# Fitting an antibody to a polar helical surface

A helical surface crowded with amides and mixed charges is awkward to bind. Water already satisfies its polar groups, so a binder must replace the hydrogen bonds it displaces, and a charge aimed at one side chain may be repelled by the next. This was the problem posed to an antibody Fv by a Bacillus protein, a WXG100 family type VII secretion target.

All structures were computer models, and the effects on binding were predicted from them, not measured.

Target sequence: MRQMYFNEEHIEAALGRLTNLIIDINKNQERVNDIYNLIQAGWSQNGAGKKAIEDLEYLRKELNHSVNEIETKKQRLRDDWELIKAVDRSYK

Starting antibody: VH: QVQLVQSGAEVKKPGASVKVSCKAFGYRFTFYNIHWVRQAPGQGLEWVGWIDPDDDETRYAQKFQGRVTMTRDTSISTAYMELSRLRSDDTAVYYCARSFPNVLSPLNSWGQGTMVTVSS VL: DIQMTQSPSSVSASVGDRVTIACQASQQIDTKLNWYQQRPGKAPQLLIYAASHLASGVPSRFSGSGSGTDFTLTINSLQPEDFATYYCQQSYVLPFTFGGGTKLEIK

Predicted structure:
């Protein structure tokens, strides 16, 4: 029977880096809001100005989709890791 | 500068309904979700529910399901919470708060609160 | 639902003191733990998110730590304006749930 190999330090580091990635993407969503405010204040909302706002809305949605995907996968990784740790402790 | 401005205090009788508004300033209203959180006098905070202003998706805490409706009007950047069949234990300050569009985000900007008093 | 237990329910301290507030989740919430400050008569304000990250504009005397089920808010060198009630809140699953609060009184 093959033993499963786990490196707790590496798994916890990976979870930590995913958290920082989510935080960074959310900061970029705030930057998109800042750009929106600048365009709305400085550009009439017709033609090109309207298109620029629509493009920013699309960009924000793509960033949010990425955060949602990463968060879901991070939660699964955390849950699986905690389950593996609990099983290991109960057997030895 | 992000700001959420809520409607004024309300006094209601049991069985009535109340509708609280929350107007957003300083950001694109459809970029971020709006949550509603209440605080009974002298007590802690209780999450009521959430709305995505972009597509009108909502989720409510189970204890409010069937009594609360959250809506929005994107043309005036305003979210609403309506609570029906009011009881005296619904007396609380009701806050709106903004999060990121991802559902599980912190509440990073709060309205000033709206006191709703339910008394016979 | 995830229950959040805060301790102590109140604490009295002097300016310059170090204060520690504990928060415990009824199940694993990774680092999805936020801290809010509520001054009397005011709305809550976000202090810390993701267990340890300071919100914009929050003084560095505030810090958070923890992962899993046990979390701590620390205020170093307590200032008069830190008189408030502090709430922890989990954002791991809906419904969001809050701790019962810790009232900090400045002597």
């Amino acid at each position: 029977m093959r033993q499963m190999y786990f490196n707790e330090e590496h798994i916890e580091a990976a979870l930590g880096r995913l958290t920082n990635l989510i935080i960074d993407i959310n900061k970029n969503q705030e930057r998109v809001n800042d750009i929106y405010n600048l365009i709305q204040a400085g550009w009439s909302q017709n033609g090109a100005g309207k298109k620029a706002i629509e493009d920013l809305e699309y960009l924000r949605k793509e960033l949010n989709h990425s955060v949602n995907e990463i968060e879901t996968k991070k939660q699964r990784l955390r849950d699986d890791w905690e389950l593996i740790k609990a099983v290991d402790r109960s057997y030895k | 500068q992000v700001q959420l401005v809520q409607s004024g205090a309300e006094v209601k009788k049991p069985g009535a309904s109340v509708k609280v508004s929350c107007k957003a300033f300083g950001y694109r209203f459809t970029f971020y979700n709006i949550h509603w959180v209440r605080q009974a006098p002298g007590q802690g905070l209780e999450w009521v529910g959430w709305i995505d202003p972009d597509d009108d998706e909502t989720r409510y805490a189970q204890k409010f399901q069937g009594r609360v409706t959250m809506t929005r009007d994107t043309s005036i950047s305003t979210a609403y919470m309506e609570l029906s069949r009011l009881r005296s234990d619904d007396t609380a300050v009701y806050y709106c708060a903004r999060s990121f569009p991802n559902v599980l985000s912190p509440l990073n900007s709060w309205g000033q609160g709206t006191m709703v008093t339910v008394s016979s | 639902d995830i229950q959040m237990t805060q301790s102590p329910s109140s604490v009295s301290a002097s300016v310059g003191d170090r204060v520690t507030i504990a928060c415990q989740a009824s199940q694993q919430i990774d680092t999805k733990l936020n801290w809010y400050q509520q001054r009397p008569g005011k709305a809550p304000q976000l202090l810390i998110y993701a267990a340890s990250h300071l919100a914009s504009g929050v003084p560095s005397r505030f810090s958070g730590s923890g992962s899993g089920t046990d979390f701590t808010l620390t205020i170093n060198s307590l200032q008069p304006e830190d008189f408030a009630t502090y709430y922890c809140q989990q954002s791991y699953v809906l419904p969001f749930t809050f701790g019962g609060g810790t009232k900090l009184e400045i002597k």

Numbering runs sequentially along each chain. Each candidate was made from, and compared with, the best design so far, called the template.

## The light-chain and heavy-chain loops

Light-chain p.Lys32Thr + p.Tyr92Phe left predicted binding about the same. Threonine gave up the salt bridge to target Glu71, while phenylalanine still rested against target Gln75 but lacked the hydrogen bonds to it and to Asp79. Such polar contacts may have been worth little more than the water they displaced. The starting design remained the template.

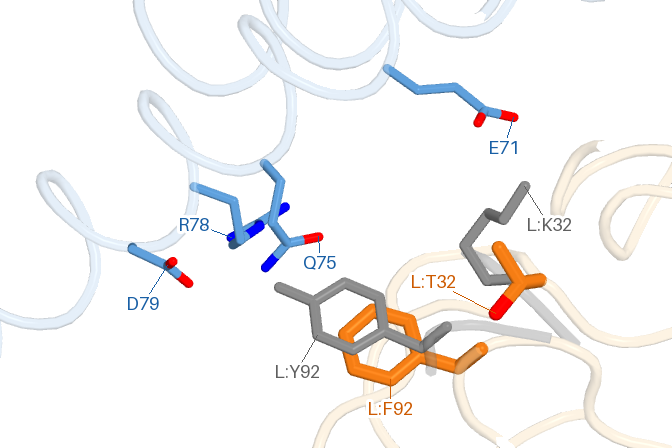
Light-chain p.Lys32Thr + p.Tyr92Phe, with old side chains in gray, new ones in orange, and target Glu71, Gln75, Arg78 and Asp79 in blue. Each close-up shows one of several predicted models, with close polar atoms joined by dashes; the text follows the consensus of the predictions, so the two can differ.

With heavy-chain p.Asn102Tyr, computed binding went down sharply. This CDR-H3 asparagine had hydrogen-bonded to target Asn26 and Asn64 and lain against Val67. The candidate could not be placed reliably on the target, so its contacts were unknown, but the ring was plausibly too large for a site that suited a small amide.

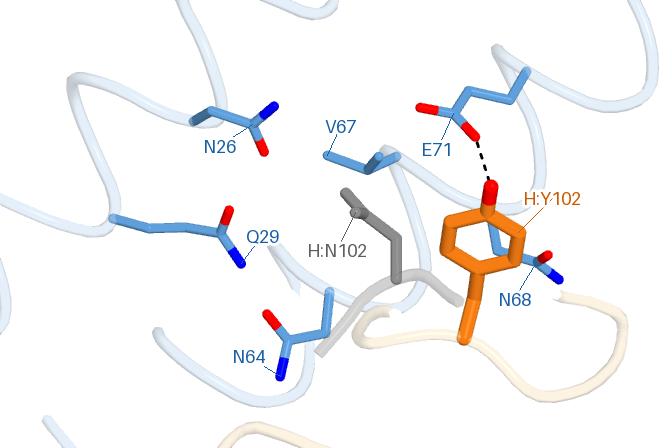
Heavy-chain p.Asn102Tyr with target Asn26, Asn64 and Val67.

Heavy-chain p.Tyr27Asn + p.Arg28Asn was predicted to weaken binding greatly. In CDR-H1, the tyrosine had only grazed the target, whereas the arginine had lain along target Tyr36 and paired with Glu57. No dependable model of the complex emerged. Losing arginine's reach and charge was a likely cause, although the tyrosine may also have supported the loop.

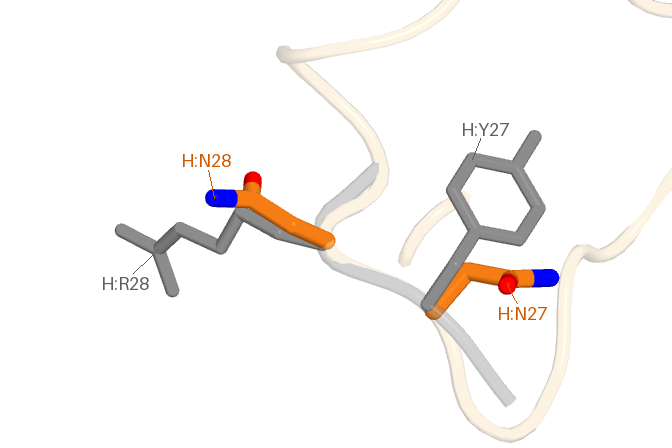
Heavy-chain p.Tyr27Asn + p.Arg28Asn, with the old binder laid onto the new pose.

Heavy-chain p.Asp56Gly + light-chain p.Lys32Glu made essentially no difference to computed binding and was not kept. Heavy-chain position 56, in CDR-H2, had no lasting contact either way. The light-chain charge reversal switched salt-bridge partners from target Glu71 to Lys74. Any gain may have been offset, because the new glutamate lay near Glu71's like charge and light-chain Asp30 lost its own bridge to that lysine.

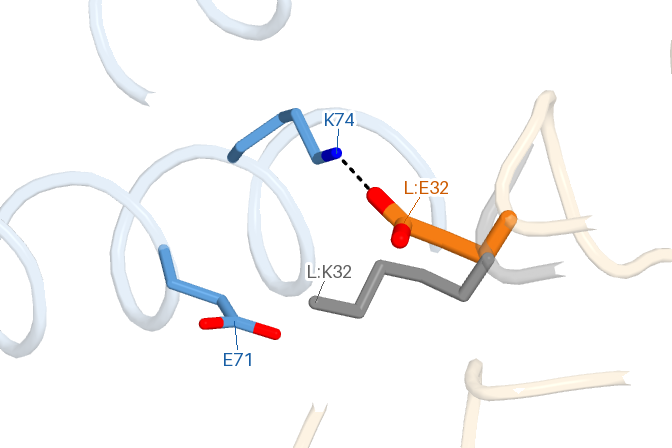
Light-chain p.Lys32Glu with target Glu71 and Lys74.

Predicted binding was weaker with light-chain p.Asp30Trp + p.Lys32Asn. The original CDR-L1 pair had formed salt bridges with target Glu71, Lys74 and Arg78. Tryptophan instead spread over target Leu15, Arg78, Trp81 and Glu82, while asparagine hardly reached the surface. The added packing apparently did not repay the lost charge pairing.

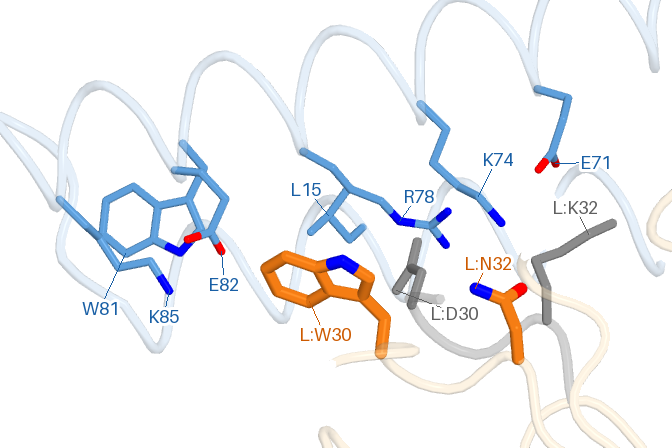
Light-chain p.Asp30Trp + p.Lys32Asn with target Leu15, Glu71, Lys74, Arg78, Trp81 and Glu82.

## Around target Glu30 and Glu71

Heavy-chain p.Arg28Met + p.Phe100Lys was expected to hurt binding badly. Methionine removed the charge that had paired with target Glu57, and lysine put a charge where the CDR-H3 ring had covered target Asn26, Gln29 and Glu30. The binder's placement became uncertain, and neither substitution could be blamed alone.

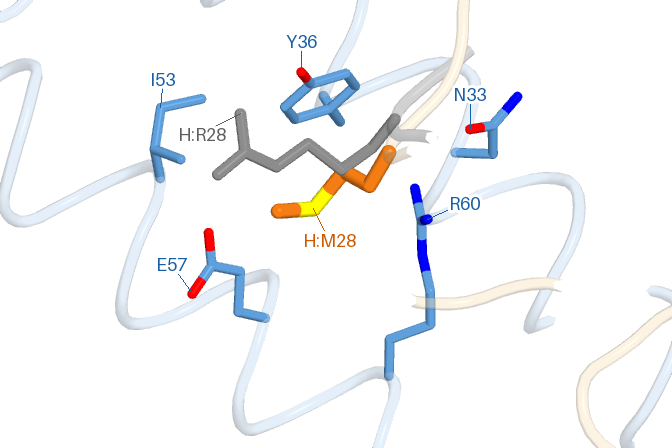
Heavy-chain p.Arg28Met with target Asn33, Tyr36, Ile53, Glu57 and Arg60.

On its own, heavy-chain p.Phe100Leu was predicted to strengthen binding. Leucine kept the packing against target Asn26 and Gln29, and heavy-chain Phe31 now reached target Val32, although some contacts elsewhere lapsed. A smaller, more flexible hydrophobic side chain may have let the neighboring loops settle more comfortably. This candidate became the template.

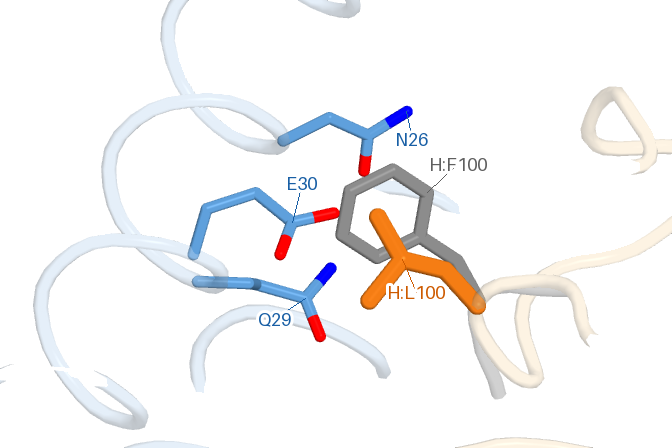
Heavy-chain p.Phe100Leu with target Asn26, Gln29 and Glu30.

Computed binding went up with light-chain p.Lys32His + p.Tyr92Thr, and both substitutions were carried forward. Histidine replaced the salt bridge to target Glu71 with a hydrogen bond and packing, while threonine in CDR-L3 let go of target Gln75. These contacts did not readily explain the gain.

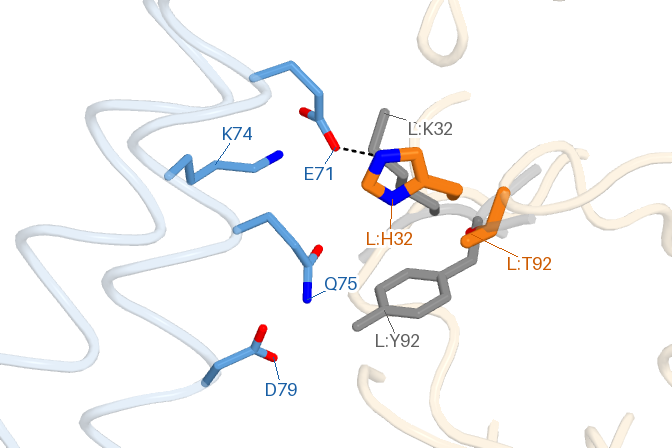
Light-chain p.Lys32His + p.Tyr92Thr with target Glu71, Lys74, Gln75 and Asp79.

Heavy-chain p.Tyr32Asn + light-chain p.Tyr49Thr gave weaker predicted binding. The heavy-chain tyrosine had hydrogen-bonded to target Glu30 and leaned on it and Asn33, and the shorter asparagine kept none of this. The light-chain framework position only brushed target Ile23 before and after, making the heavy-chain loss the likelier, though unproven, cause.

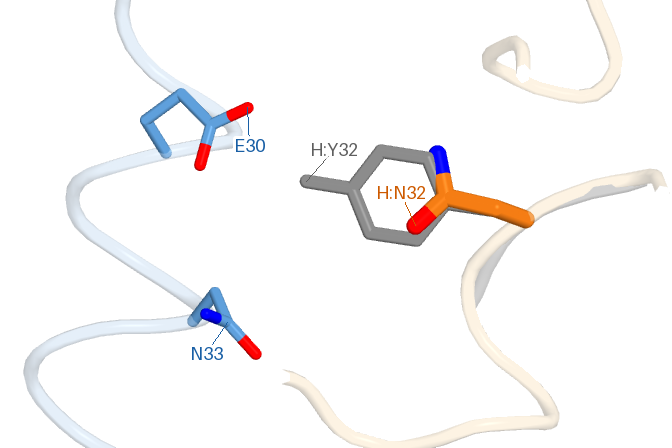
Heavy-chain p.Tyr32Asn with target Glu30 and Asn33.

Light-chain p.His32Glu + p.Thr92Tyr was expected to help binding, and the candidate became the template. Glutamate took over target Lys74 from light-chain Asp30, despite lying close to target Glu71, histidine's former partner. The restored tyrosine packed against target Gln75 and made a backbone hydrogen bond to it. Either substitution, or both, could have supplied the gain.

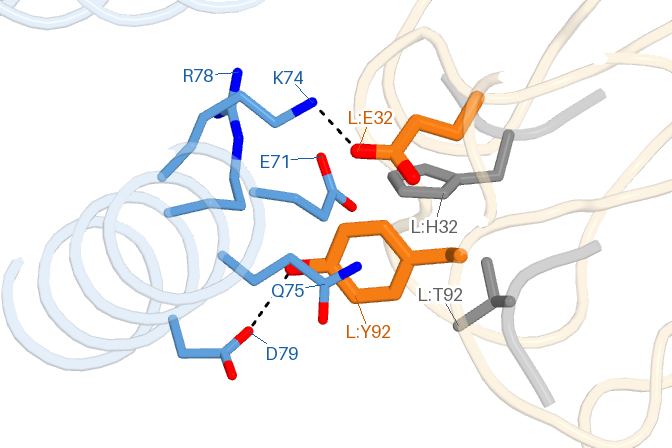
Light-chain p.His32Glu + p.Thr92Tyr with target Glu71, Lys74, Gln75, Arg78 and Asp79.

With heavy-chain p.Leu100Pro + light-chain p.Glu32Thr, predicted binding was far weaker. Leucine had spanned target Asn26, Gln29 and Glu30 in this template, but proline met only Asn26, and heavy-chain Pro101 and Asn102 lost their hydrogen bonds to target Asn64. Proline's constrained backbone may have distorted CDR-H3. Threonine also surrendered the bridge to target Lys74, so the cost could have been shared.

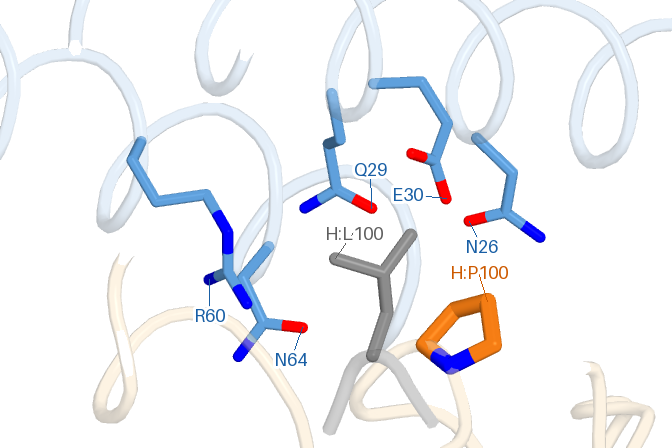
Heavy-chain p.Leu100Pro with target Asn26, Gln29, Glu30, Arg60 and Asn64.

Heavy-chain p.Leu100Ile sent computed binding down. Isoleucine touched the same target residues as leucine, but heavy-chain Pro101 came away from target Arg60 and heavy-chain Val103 from target Glu71. Isoleucine branches closer to the backbone than leucine does, which may have shifted the rest of the loop.

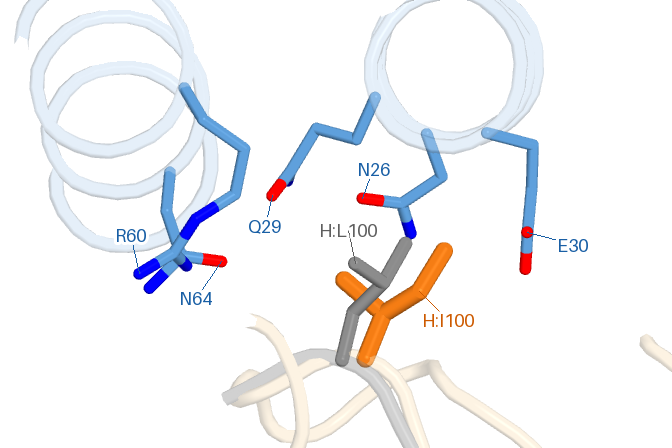
Heavy-chain p.Leu100Ile with target Asn26, Gln29, Glu30, Arg60 and Asn64.

## The ends of the site and CDR-H3 between them

Heavy-chain p.Tyr27Arg + light-chain p.Thr31Val was predicted to weaken binding. Both positions had been marginal and both gained contacts, arginine pairing with target Asp34 and valine resting on target Thr19. However, heavy-chain Arg28 lost its salt bridge to target Glu57 and its backbone hydrogen bond to Asn33. The new contacts seemed to come at the expense of more valuable ones.

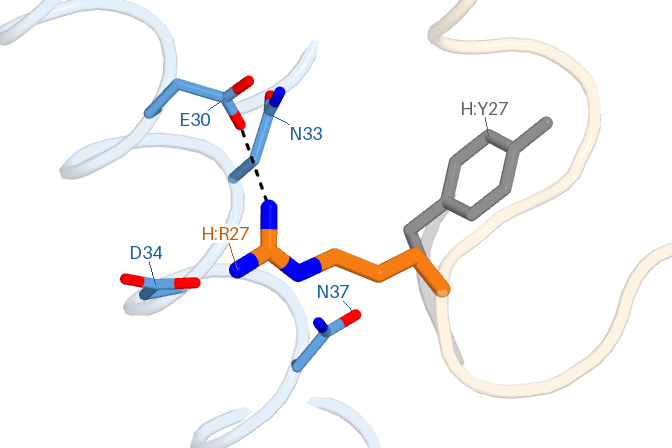
Heavy-chain p.Tyr27Arg with target Glu30, Asn33, Asp34 and Asn37.

After light-chain p.Gln28Tyr, computed binding fell steeply. The CDR-L1 glutamine had lain against target Arg78 and Glu82, hydrogen-bonding to the latter. Tyrosine engaged only Arg78, and light-chain Tyr92 lost its backbone hydrogen bond to target Gln75. This single substitution suggested that a slender amide fitted here much better than a ring.

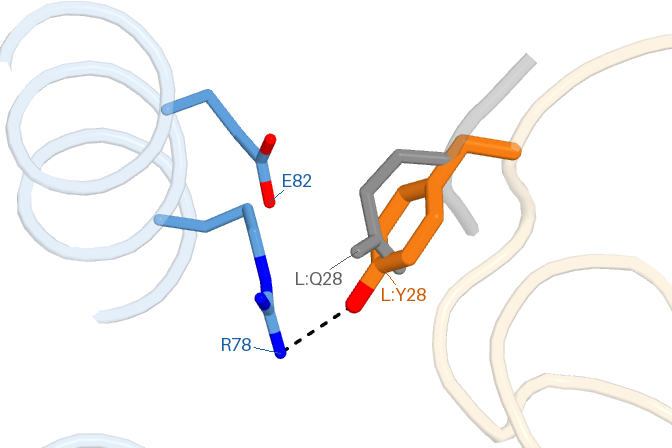
Light-chain p.Gln28Tyr with target Arg78 and Glu82.

Heavy-chain p.Asn102Pro + light-chain p.Gln28Ser made predicted binding much weaker. Proline packed against target Ile22, Val67 and Glu71 but lacked asparagine's hydrogen bonds to target Asn26 and Asn64. Serine fell short of target Arg78 and Glu82. The binder also shifted on the target, and new backbone hydrogen bonds to target Glu71 evidently did not compensate.

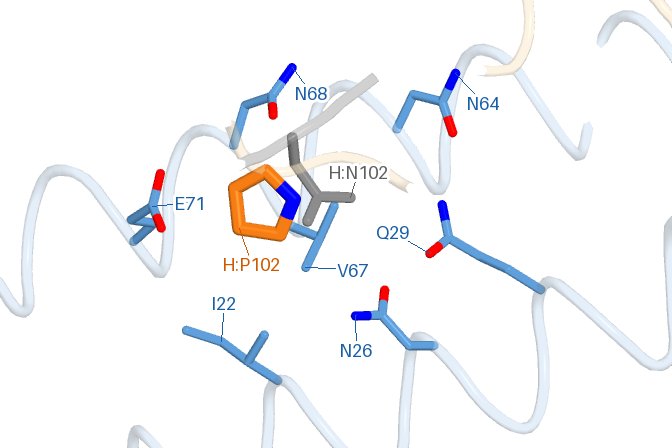
Heavy-chain p.Asn102Pro with target Ile22, Asn26, Asn64, Val67 and Glu71.

Heavy-chain p.Arg28Asn + p.Ser105Asp was expected to hurt binding severely. The arginine had engaged target Asn33, Tyr36 and Glu57, whereas the CDR-H3 serine had only skimmed target Asn26. No trustworthy arrangement was found for the candidate. Losing the arginine was again a plausible cause, but the added negative charge could also have contributed.

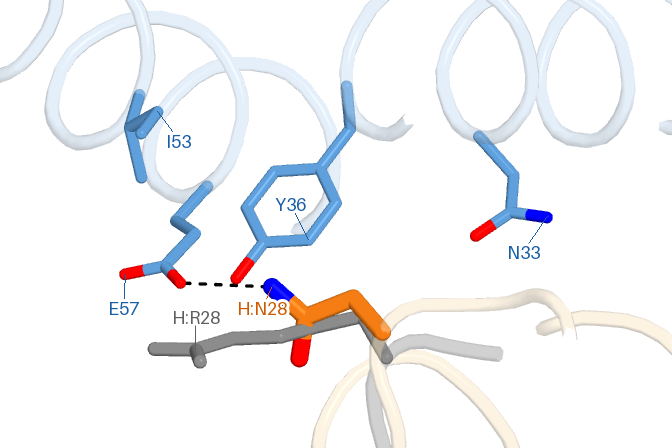
Heavy-chain p.Arg28Asn with target Asn33, Tyr36, Ile53 and Glu57.

Computed binding went down with light-chain p.Asp30Trp + p.Tyr92His. Tryptophan exchanged the salt bridge to target Arg78 for packing against it, Leu15 and Glu82, and histidine kept little of tyrosine's hold on target Gln75. As in the earlier tryptophan candidate, light-chain Gln28 lost its hydrogen bond to target Glu82, suggesting that the bulky ring disturbed its neighbor.

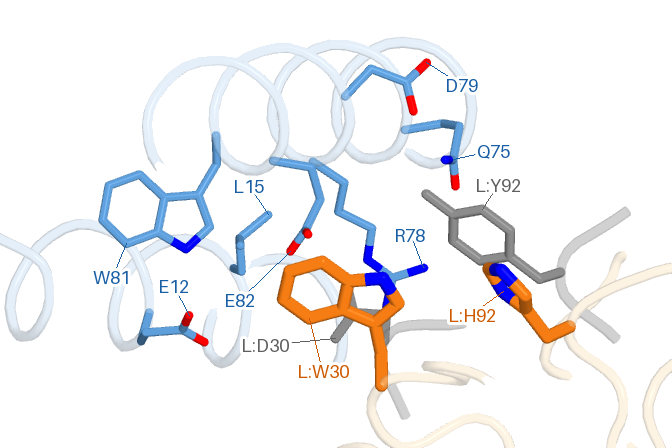
Light-chain p.Asp30Trp + p.Tyr92His with target Leu15, Gln75, Arg78 and Glu82.

## The interface as a whole

The best design carried heavy-chain p.Phe100Leu + light-chain p.Lys32Glu, with light-chain position 92 back at tyrosine. Its interface was modelled with confidence, and its predicted binding was far stronger than that of the start.

Final antibody: VH: QVQLVQSGAEVKKPGASVKVSCKAFGYRFTFYNIHWVRQAPGQGLEWVGWIDPDDDETRYAQKFQGRVTMTRDTSISTAYMELSRLRSDDTAVYYCARSLPNVLSPLNSWGQGTMVTVSS VL: DIQMTQSPSSVSASVGDRVTIACQASQQIDTELNWYQQRPGKAPQLLIYAASHLASGVPSRFSGSGSGTDFTLTINSLQPEDFATYYCQQSYVLPFTFGGGTKLEIK

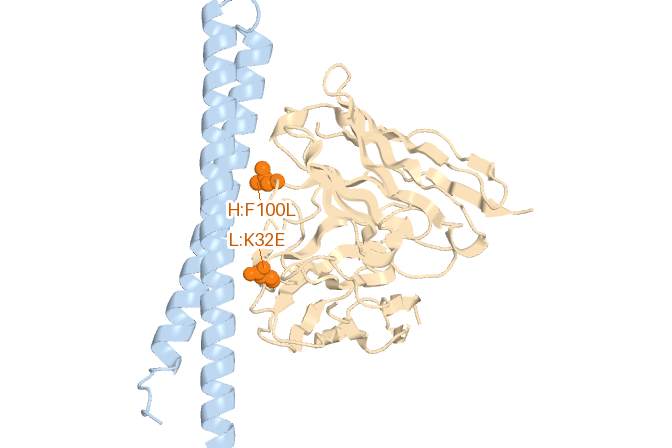
The whole final complex, with the target in pale blue, the binder in pale orange and the side chains that differ from the start as orange spheres.

In CDR-H3, the predictions favored leucine at heavy-chain position 100, against target Asn26, Gln29 and Glu30, over either phenylalanine or isoleucine. They also favored the small amide of heavy-chain Asn102, hydrogen-bonded to target Asn26 and Asn64. In CDR-H1, they favored the long, positive heavy-chain Arg28 beside target Tyr36 and Glu57, and heavy-chain Tyr32 on target Glu30, although neither was replaced alone. Heavy-chain Phe31 and Pro101 added packing, and heavy-chain Asp54 and Arg98 added salt bridges, but these were never varied.

On the light chain, the predictions favored Gln28 facing target Glu82 and, on evidence from paired substitutions, Asp30 facing target Arg78. Light-chain positions 32 and 92 were more tolerant. Glutamate at 32, paired with target Lys74, suited the best design but had brought no net gain in an earlier combination.

The changes to avoid, by these predictions, were tyrosine at heavy-chain 102 or light-chain 28 and, less certainly, extra prolines in CDR-H3, tryptophan at light-chain 30 and anything that dislodged heavy-chain Arg28. Overall, the models favored well-placed polar partners and modest hydrophobic packing over added bulk.